# Swapping residues in a minibinder against a YopX domain protein

The surface covered here, on a YopX protein domain-containing protein from the Parcubacteria group, runs from the target's C-terminal helix across neighboring strands to an acidic loop. A 93-residue helical minibinder lies over it.

Target sequence: MKTIRTKSTKKGRDVSIVGEPINFRGIIYAPVNEQGVIFLFSKVHDDLGIKIEGIQQAYPDARGRRFNGRGWVEERIEFEYKASDFQTHGHDIEKCDIIVCWINDWQDCPIEVIELKNIIKEISK

Starting binder: GELSEEEQRVMLLFRARMASRLRRRDRLAARAGGGSRAAASREVFSAPGYAADQRKFERIMRRNLGPDSESERRMARIIARELREAYDEALRQ

Co-folded model of the target and the binder:
Amino acid sequence: MKTIRTKSTKKGRDVSIVGEPINFRGIIYAPVNEQGVIFLFSKVHDDLGIKIEGIQQAYPDARGRRFNGRGWVEERIEFEYKASDFQTHGHDIEKCDIIVCWINDWQDCPIEVIELKNIIKEISK
Amino acid sequence: GELSEEEQRVMLLFRARMASRLRRRDRLAARAGGGSRAAASREVFSAPGYAADQRKFERIMRRNLGPDSESERRMARIIARELREAYDEALRQ
């Protein structure tokens, strides 16, 4: 009676990929993806005067409110690792007010881009 | 200081934007193995870029300070001065 051996593929241990050290408000390493950008944004949205009304799977990712001296204005927010990923994903720029990203590589983006890499440095000054 | 919370937020966004331009300039200069900083500065701090930054911050001020407000007019003068100074400084290097 032959024993059928299934070829075992040893799954290698995944190496954790971390961003540069930032040591900002309990976050040790910089974002390496969109989810990391969302998490870091949760630590700075008050400094930016943005109240978060909701996070969703659909575009745009979040709905917020920002006070303008007279009232709370709706801000439709998309999160990206790099600002240019917005274009790669084919998002409609007319339906977004703010791109929040780790790296702004879209120099002349027509809407507001909040580059968290610089925001956390300017807050910490 | 004398700036309101909304005005301080505009200044934070402005300083962060200018820091982003400086970092891009530095990356461009370093990519060429110590290439010309002056050429990188001209690419990042270009005349079209200046006009685009002016329009961007006019929009940011309207959304953060309300259109036609005294706060918007005050910040428009401050940002116009600071933007010119930032571009002039970057291009001197």

All structures and binding effects are computed; none of these binders has been made or tested.

At the start, binder helix 1 runs from target F67 and L48, past I114 to I123, to Q107 and D108. Helix 3 meets target C109, I111, E112, R66 and E75. Each variant is compared with the reference, the best design so far.

## E6N+R23D

This variant is predicted to improve binding and becomes the reference. In helix 1, N6 hydrogen-bonds to the backbone of target F67, where E6 only packed. D23 gives up a salt bridge to target E115 and sits near that like charge, but keeps the hydrogen bond to N118. Removing arginine from beside target K117 and K121 may relieve repulsion, though either swap could supply the gain.

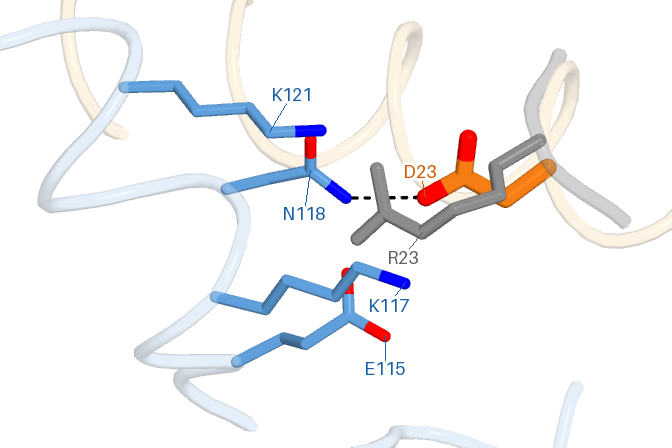
R23D beside target E115, K117, N118 and K121, with the old side chain gray, the new one orange and target residues blue. These views use one predicted model apiece and draw its polar contacts as dashes; the discussion ignores those that don't recur across predictions.

## L12Y+D68Q

A much weaker binder is expected. In helix 1, Y12 still rests on target E122 and I123 but loses leucine's contact with I119, and the salt bridge from binder R15 to target E122 disappears. Binder loop residue 68 hardly meets the target either way, so a poorly fitting ring is the likelier cause.

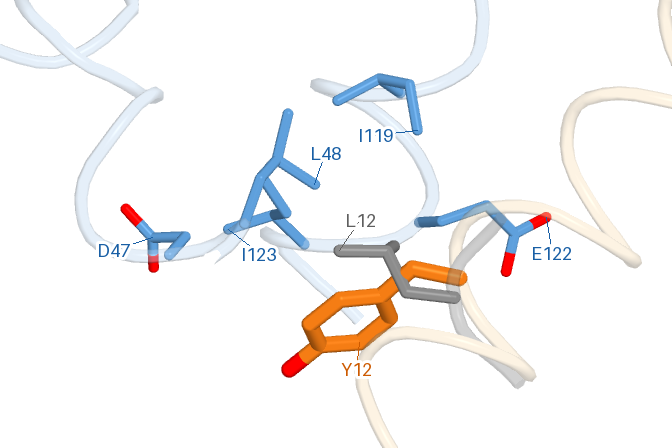
L12Y with target I119, E122 and I123.

## L12Q+R15G

The pair is predicted to destabilize the complex severely. No reliable pose emerges. Binder L12 supplied nonpolar packing against the target's C-terminal helix, and R15 paired with target E122. A polar glutamine and a helix-loosening glycine plausibly undermine that patch.

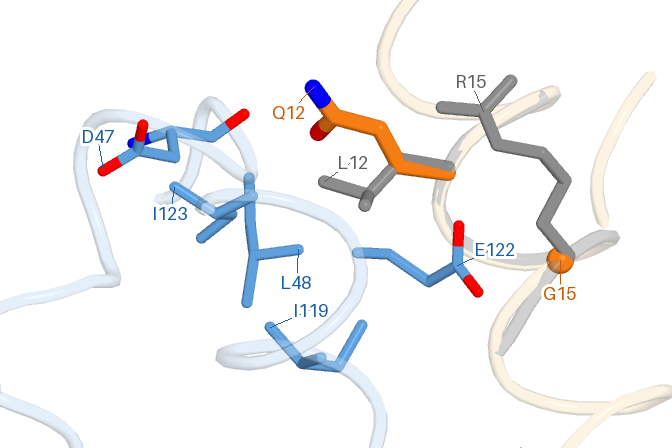
L12Q+R15G laid onto the reference pose, near target I119, E122 and I123.

## R63Y+L65F

This variant underperforms in silico. In helix 3, Y63 lies against target N68, giving up arginine's salt bridge to E75, while residue 65 remains peripheral. Binder K56 also loses its hydrogen bonds to the backbone of target C109 and I111. These losses may outweigh removing a positive charge near target R66.

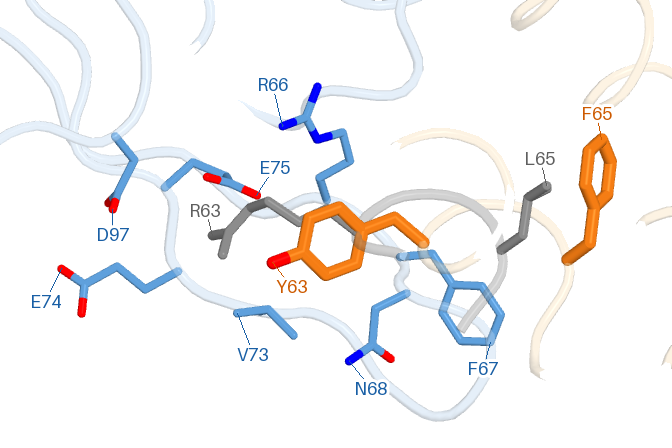
R63Y+L65F near target R66, N68 and E75.

## A16Y+D23L

These swaps are predicted to impair binding badly, leaving no dependable pose. Binder A16 fits against target N118 and I119, where tyrosine may be too large. Leucine at 23 also cannot make aspartate's side-chain hydrogen bond to target N118.

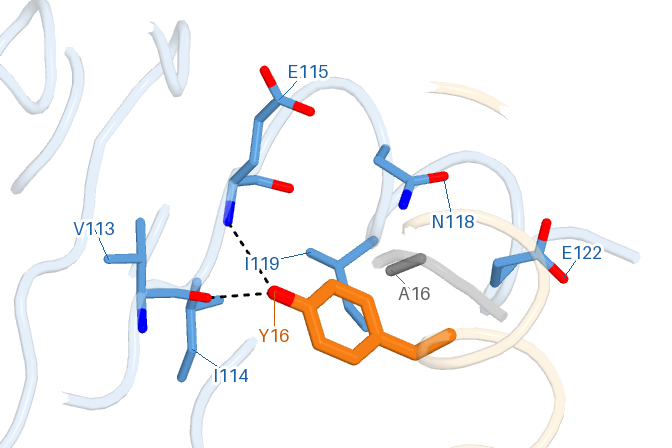
A16Y with target E115, N118 and I119.

## R15A+R63N

Here too, a far weaker binder is expected. The binder docks differently, with A15 on target I38 and I55 and N63 making no lasting contact. Losing the arginines' salt bridges to target E122 and E75 may remove what held the original placement.

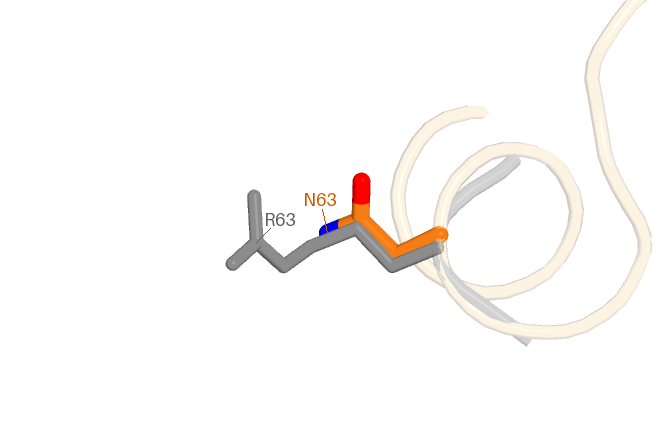
R63N with the reference binder laid onto the new pose, where no target residue is close enough to draw.

## L13F+A16Q

The variant underperforms by a wide margin in silico, despite new contacts. F13 packs against target L48 and I114, which leucine only grazed, and Q16 hydrogen-bonds to the backbone of target V113 and E115. However, binder S20 loses its bond to target E115. The larger side chains may prevent helix 1 from seating closely.

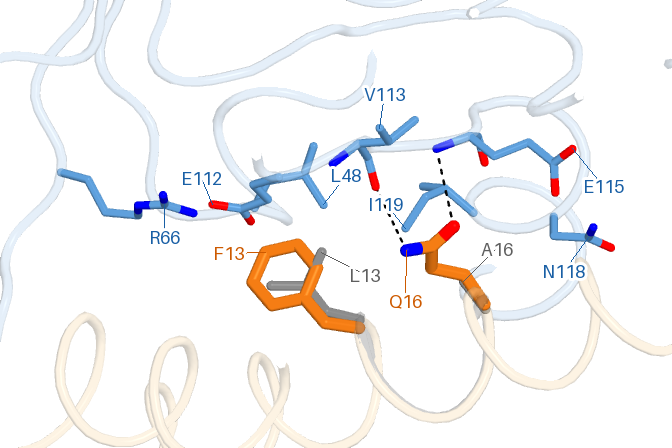
L13F+A16Q with target L48, V113, E115, N118 and I119.

## R15M+R63Y

Strong destabilization of the complex is predicted. The pose changes, with M15 among target I38, I55, D61, A62 and F79, and Y63 without steady contact. R63Y was less damaging alongside L65F, which points toward the loss of binder R15 and its salt bridge to target E122.

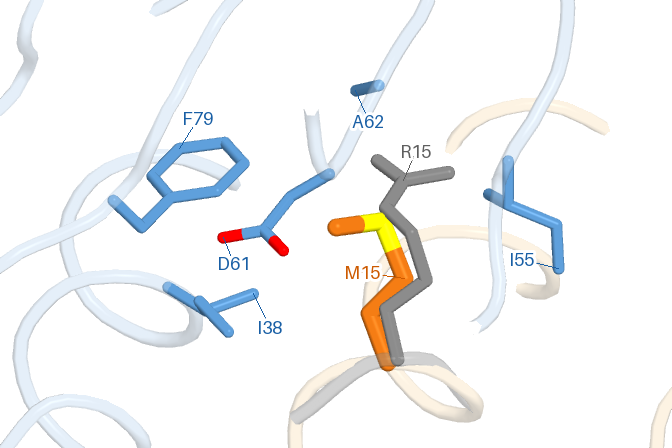
R15M with the reference binder laid onto the new pose, beside target I38, I55 and F79.

## A19G+G49S

This variant is expected to be a stronger binder and takes over as the reference. In binder helix 3, serine at 49 hydrogen-bonds to target Q107 and D108, where glycine had no stable contact. Binder R27 gains a bond to the backbone of target N104, and the backbones of binder E43 and V44 bond to Q107.

In helix 1, G19 only brushes target N118, on which alanine packed. The new polar network looks like the source of the gain, although neither swap is tried alone.

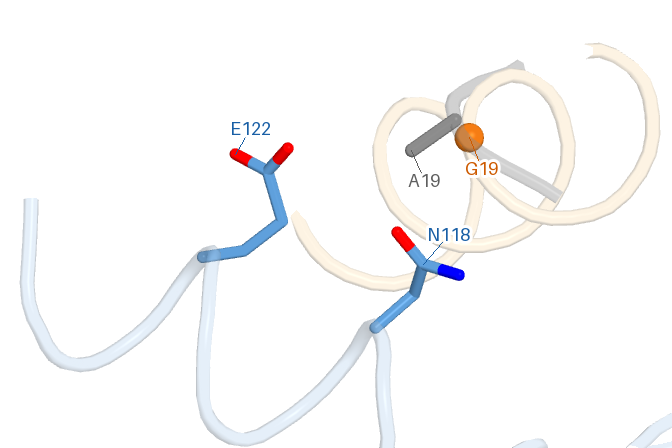
A19G near target N118 and E122.

## E7Q+K56Q

Predicted binding is essentially unchanged, so the reference stays. Binder residue 7 has no regular target contact in either form. Q56 keeps lysine's hydrogen bonds to the backbone of target C109 and I111, suggesting that these need no positive charge.

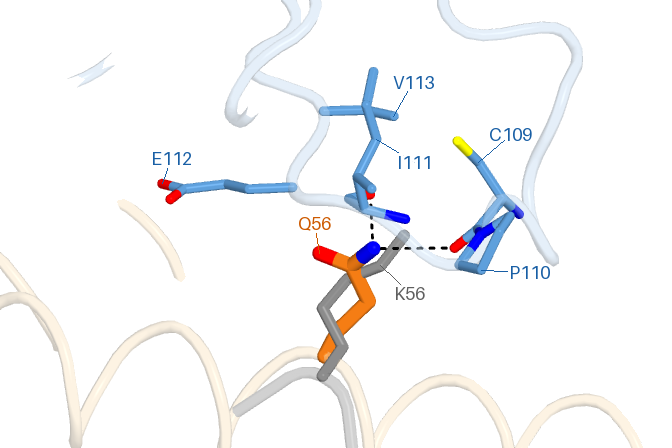
K56Q with target C109, I111 and E112.

## N64S+E89R

The variant performs about like the reference in silico and is not kept. S64 only skims target R66, F67 and N68, whereas asparagine packed on R66, so that packing appears dispensable. Binder residue 89, in helix 4, stays off the interface.

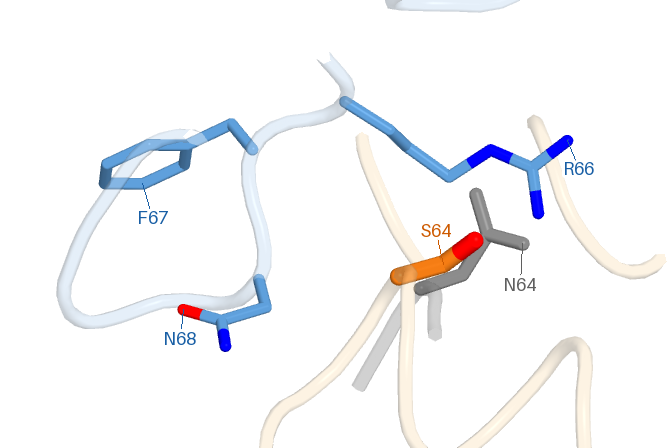
N64S near target R66, F67 and N68.

## K56H+N64T

No real change in binding is predicted, and the reference stands. H56 trades the hydrogen bonds to target C109 and I111 for packing on E112, while T64 still rests on target R66. Binder L12 gains contact with target L48, and binder R17 loses its bond to Q107. These exchanges may roughly cancel.

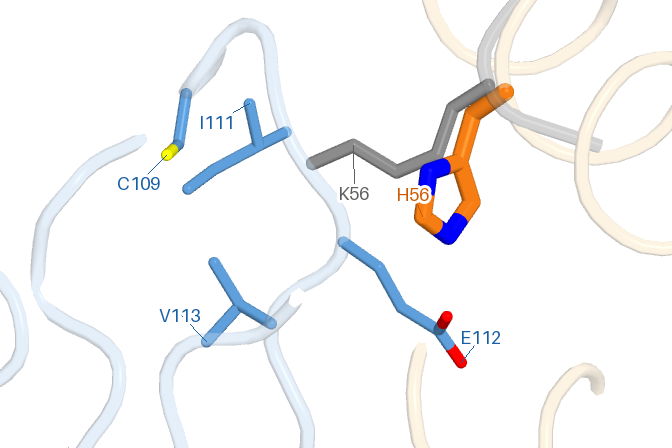
K56H with target C109, I111 and E112.

## R15H+D23T

Binding is predicted to be heavily impaired, with no trustworthy pose. Histidine is shorter than arginine and mostly neutral, so it probably cannot sustain the salt bridge to target E122. T23 may also disturb the hydrogen bond to target N118.

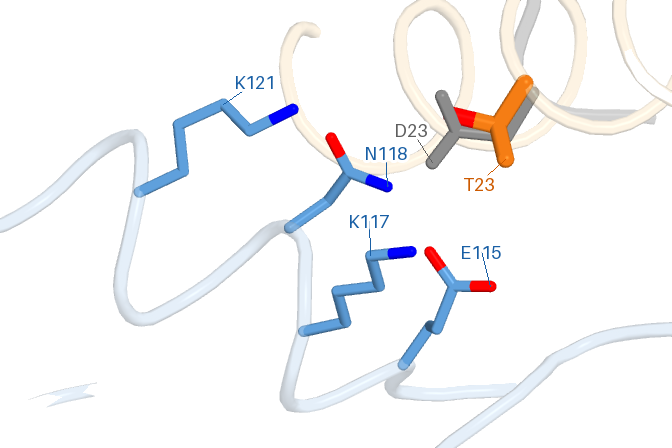
D23T laid onto the reference pose, near target E115, K117, N118 and K121.

## N6E+E43A

This pair is expected to give a much weaker binder, and its placement is uncertain. Binder N6 bonded to the backbone of target F67, but the starting design docked with glutamate there. E43, in binder helix 2, reached target Q107 through its backbone, which alanine retains. The contacts do not explain so large a drop.

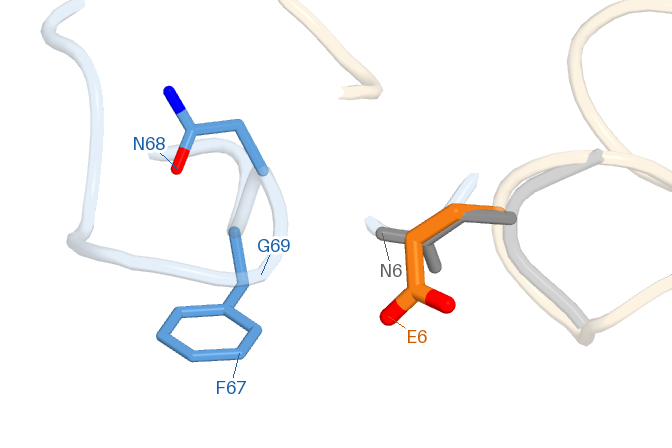
N6E laid onto the reference pose, beside target F67, N68 and G69.

## R24Q+L65F

In silico, this variant is level with the reference, which remains in place. In helix 1, Q24 still packs on target Q107 but moves its hydrogen bond from there to the backbone of N104. F65 only grazes target N68, as leucine did, hinting that R63Y caused the earlier drop when paired with L65F.

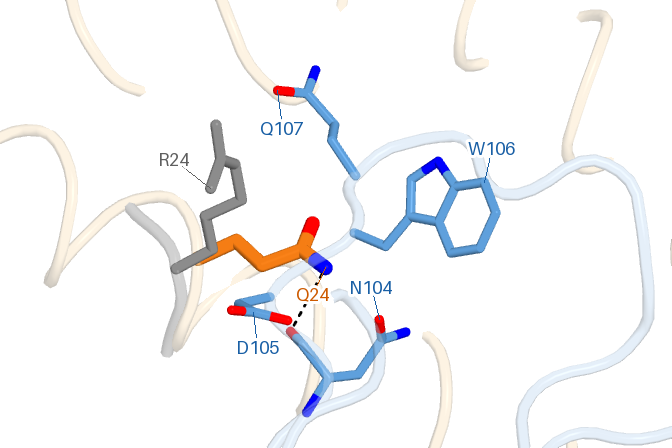
R24Q with target N104, W106 and Q107.

## R27M+S49V

The swaps are predicted to destabilize the complex greatly, and no convincing pose results. Methionine cannot replace binder R27's hydrogen bond to target N104, nor valine S49's bonds to Q107 and D108. Earlier designs docked without those bonds, so nonpolar bulk against this polar loop may add to the harm.

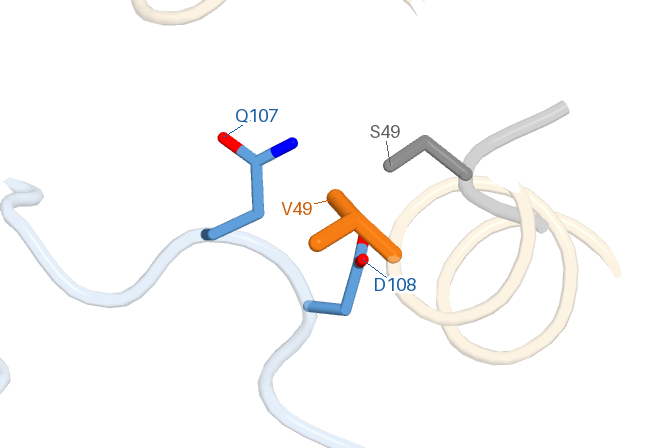
S49V laid onto the reference pose, beside target Q107 and D108.

## S20D+I60E

This variant falls far below the reference in silico. Binder S20 hydrogen-bonded to target E115, and I60 packed on target E112. Both replacements bring negative charge toward those glutamates, so repulsion is a likely cause. The pose shifts, neither new residue holds a contact, and binder R9, L13 and R17 lose interactions too.

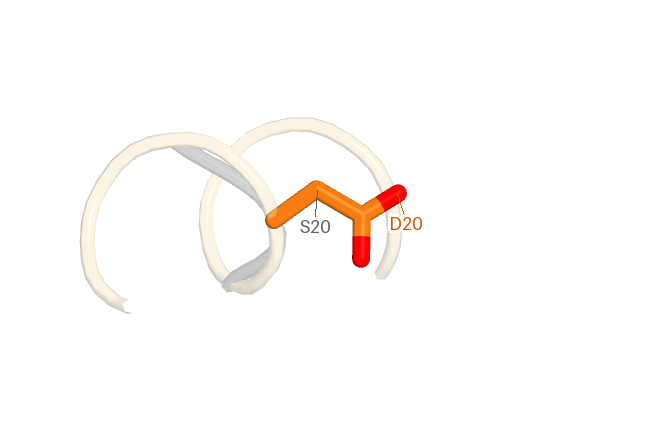
S20D with the reference binder laid onto the new pose, where no target residue is near enough to draw.

## What the target wants from a binder

The best design carries E6N+A19G+R23D+G49S. It far outperforms the start in silico and has a confidently predicted interface.

Final binder: GELSENEQRVMLLFRARMGSRLDRRDRLAARAGGGSRAAASREVFSAPSYAADQRKFERIMRRNLGPDSESERRMARIIARELREAYDEALRQ

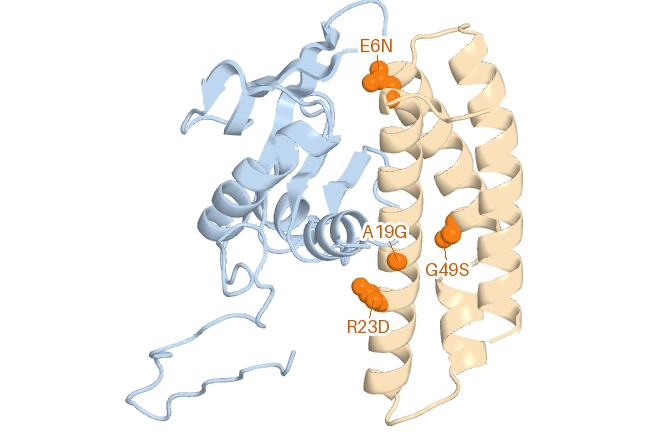
The final complex, with the target pale blue, the binder pale orange and side chains that differ from the start as orange spheres.

Because the swaps come in pairs, individual preferences are inferred. Along binder helix 1, the predictions favor leucine at 12 and 13 for the target's nonpolar patch, a small residue at 16 against N118 and I119, and serine at 20 for E115. Arginine at 15, paired with target E122, stands out: every variant replacing it fares far worse. Asparagine at 6 and aspartate at 23 are favored together.

The target loop from N104 to D108 appears to prefer hydrogen-bonding partners, notably binder S49 (gained alongside G19) and R27. In helix 3, the predictions favor I60 on target E112 and R63 near E75, while binder positions 24, 56, 64 and 65 tolerate the alternatives tried in at least one pairing.

They argue against larger side chains at binder 12, 13 and 16, nonpolar replacements at 27 and 49, and acidic residues at 20 and 60.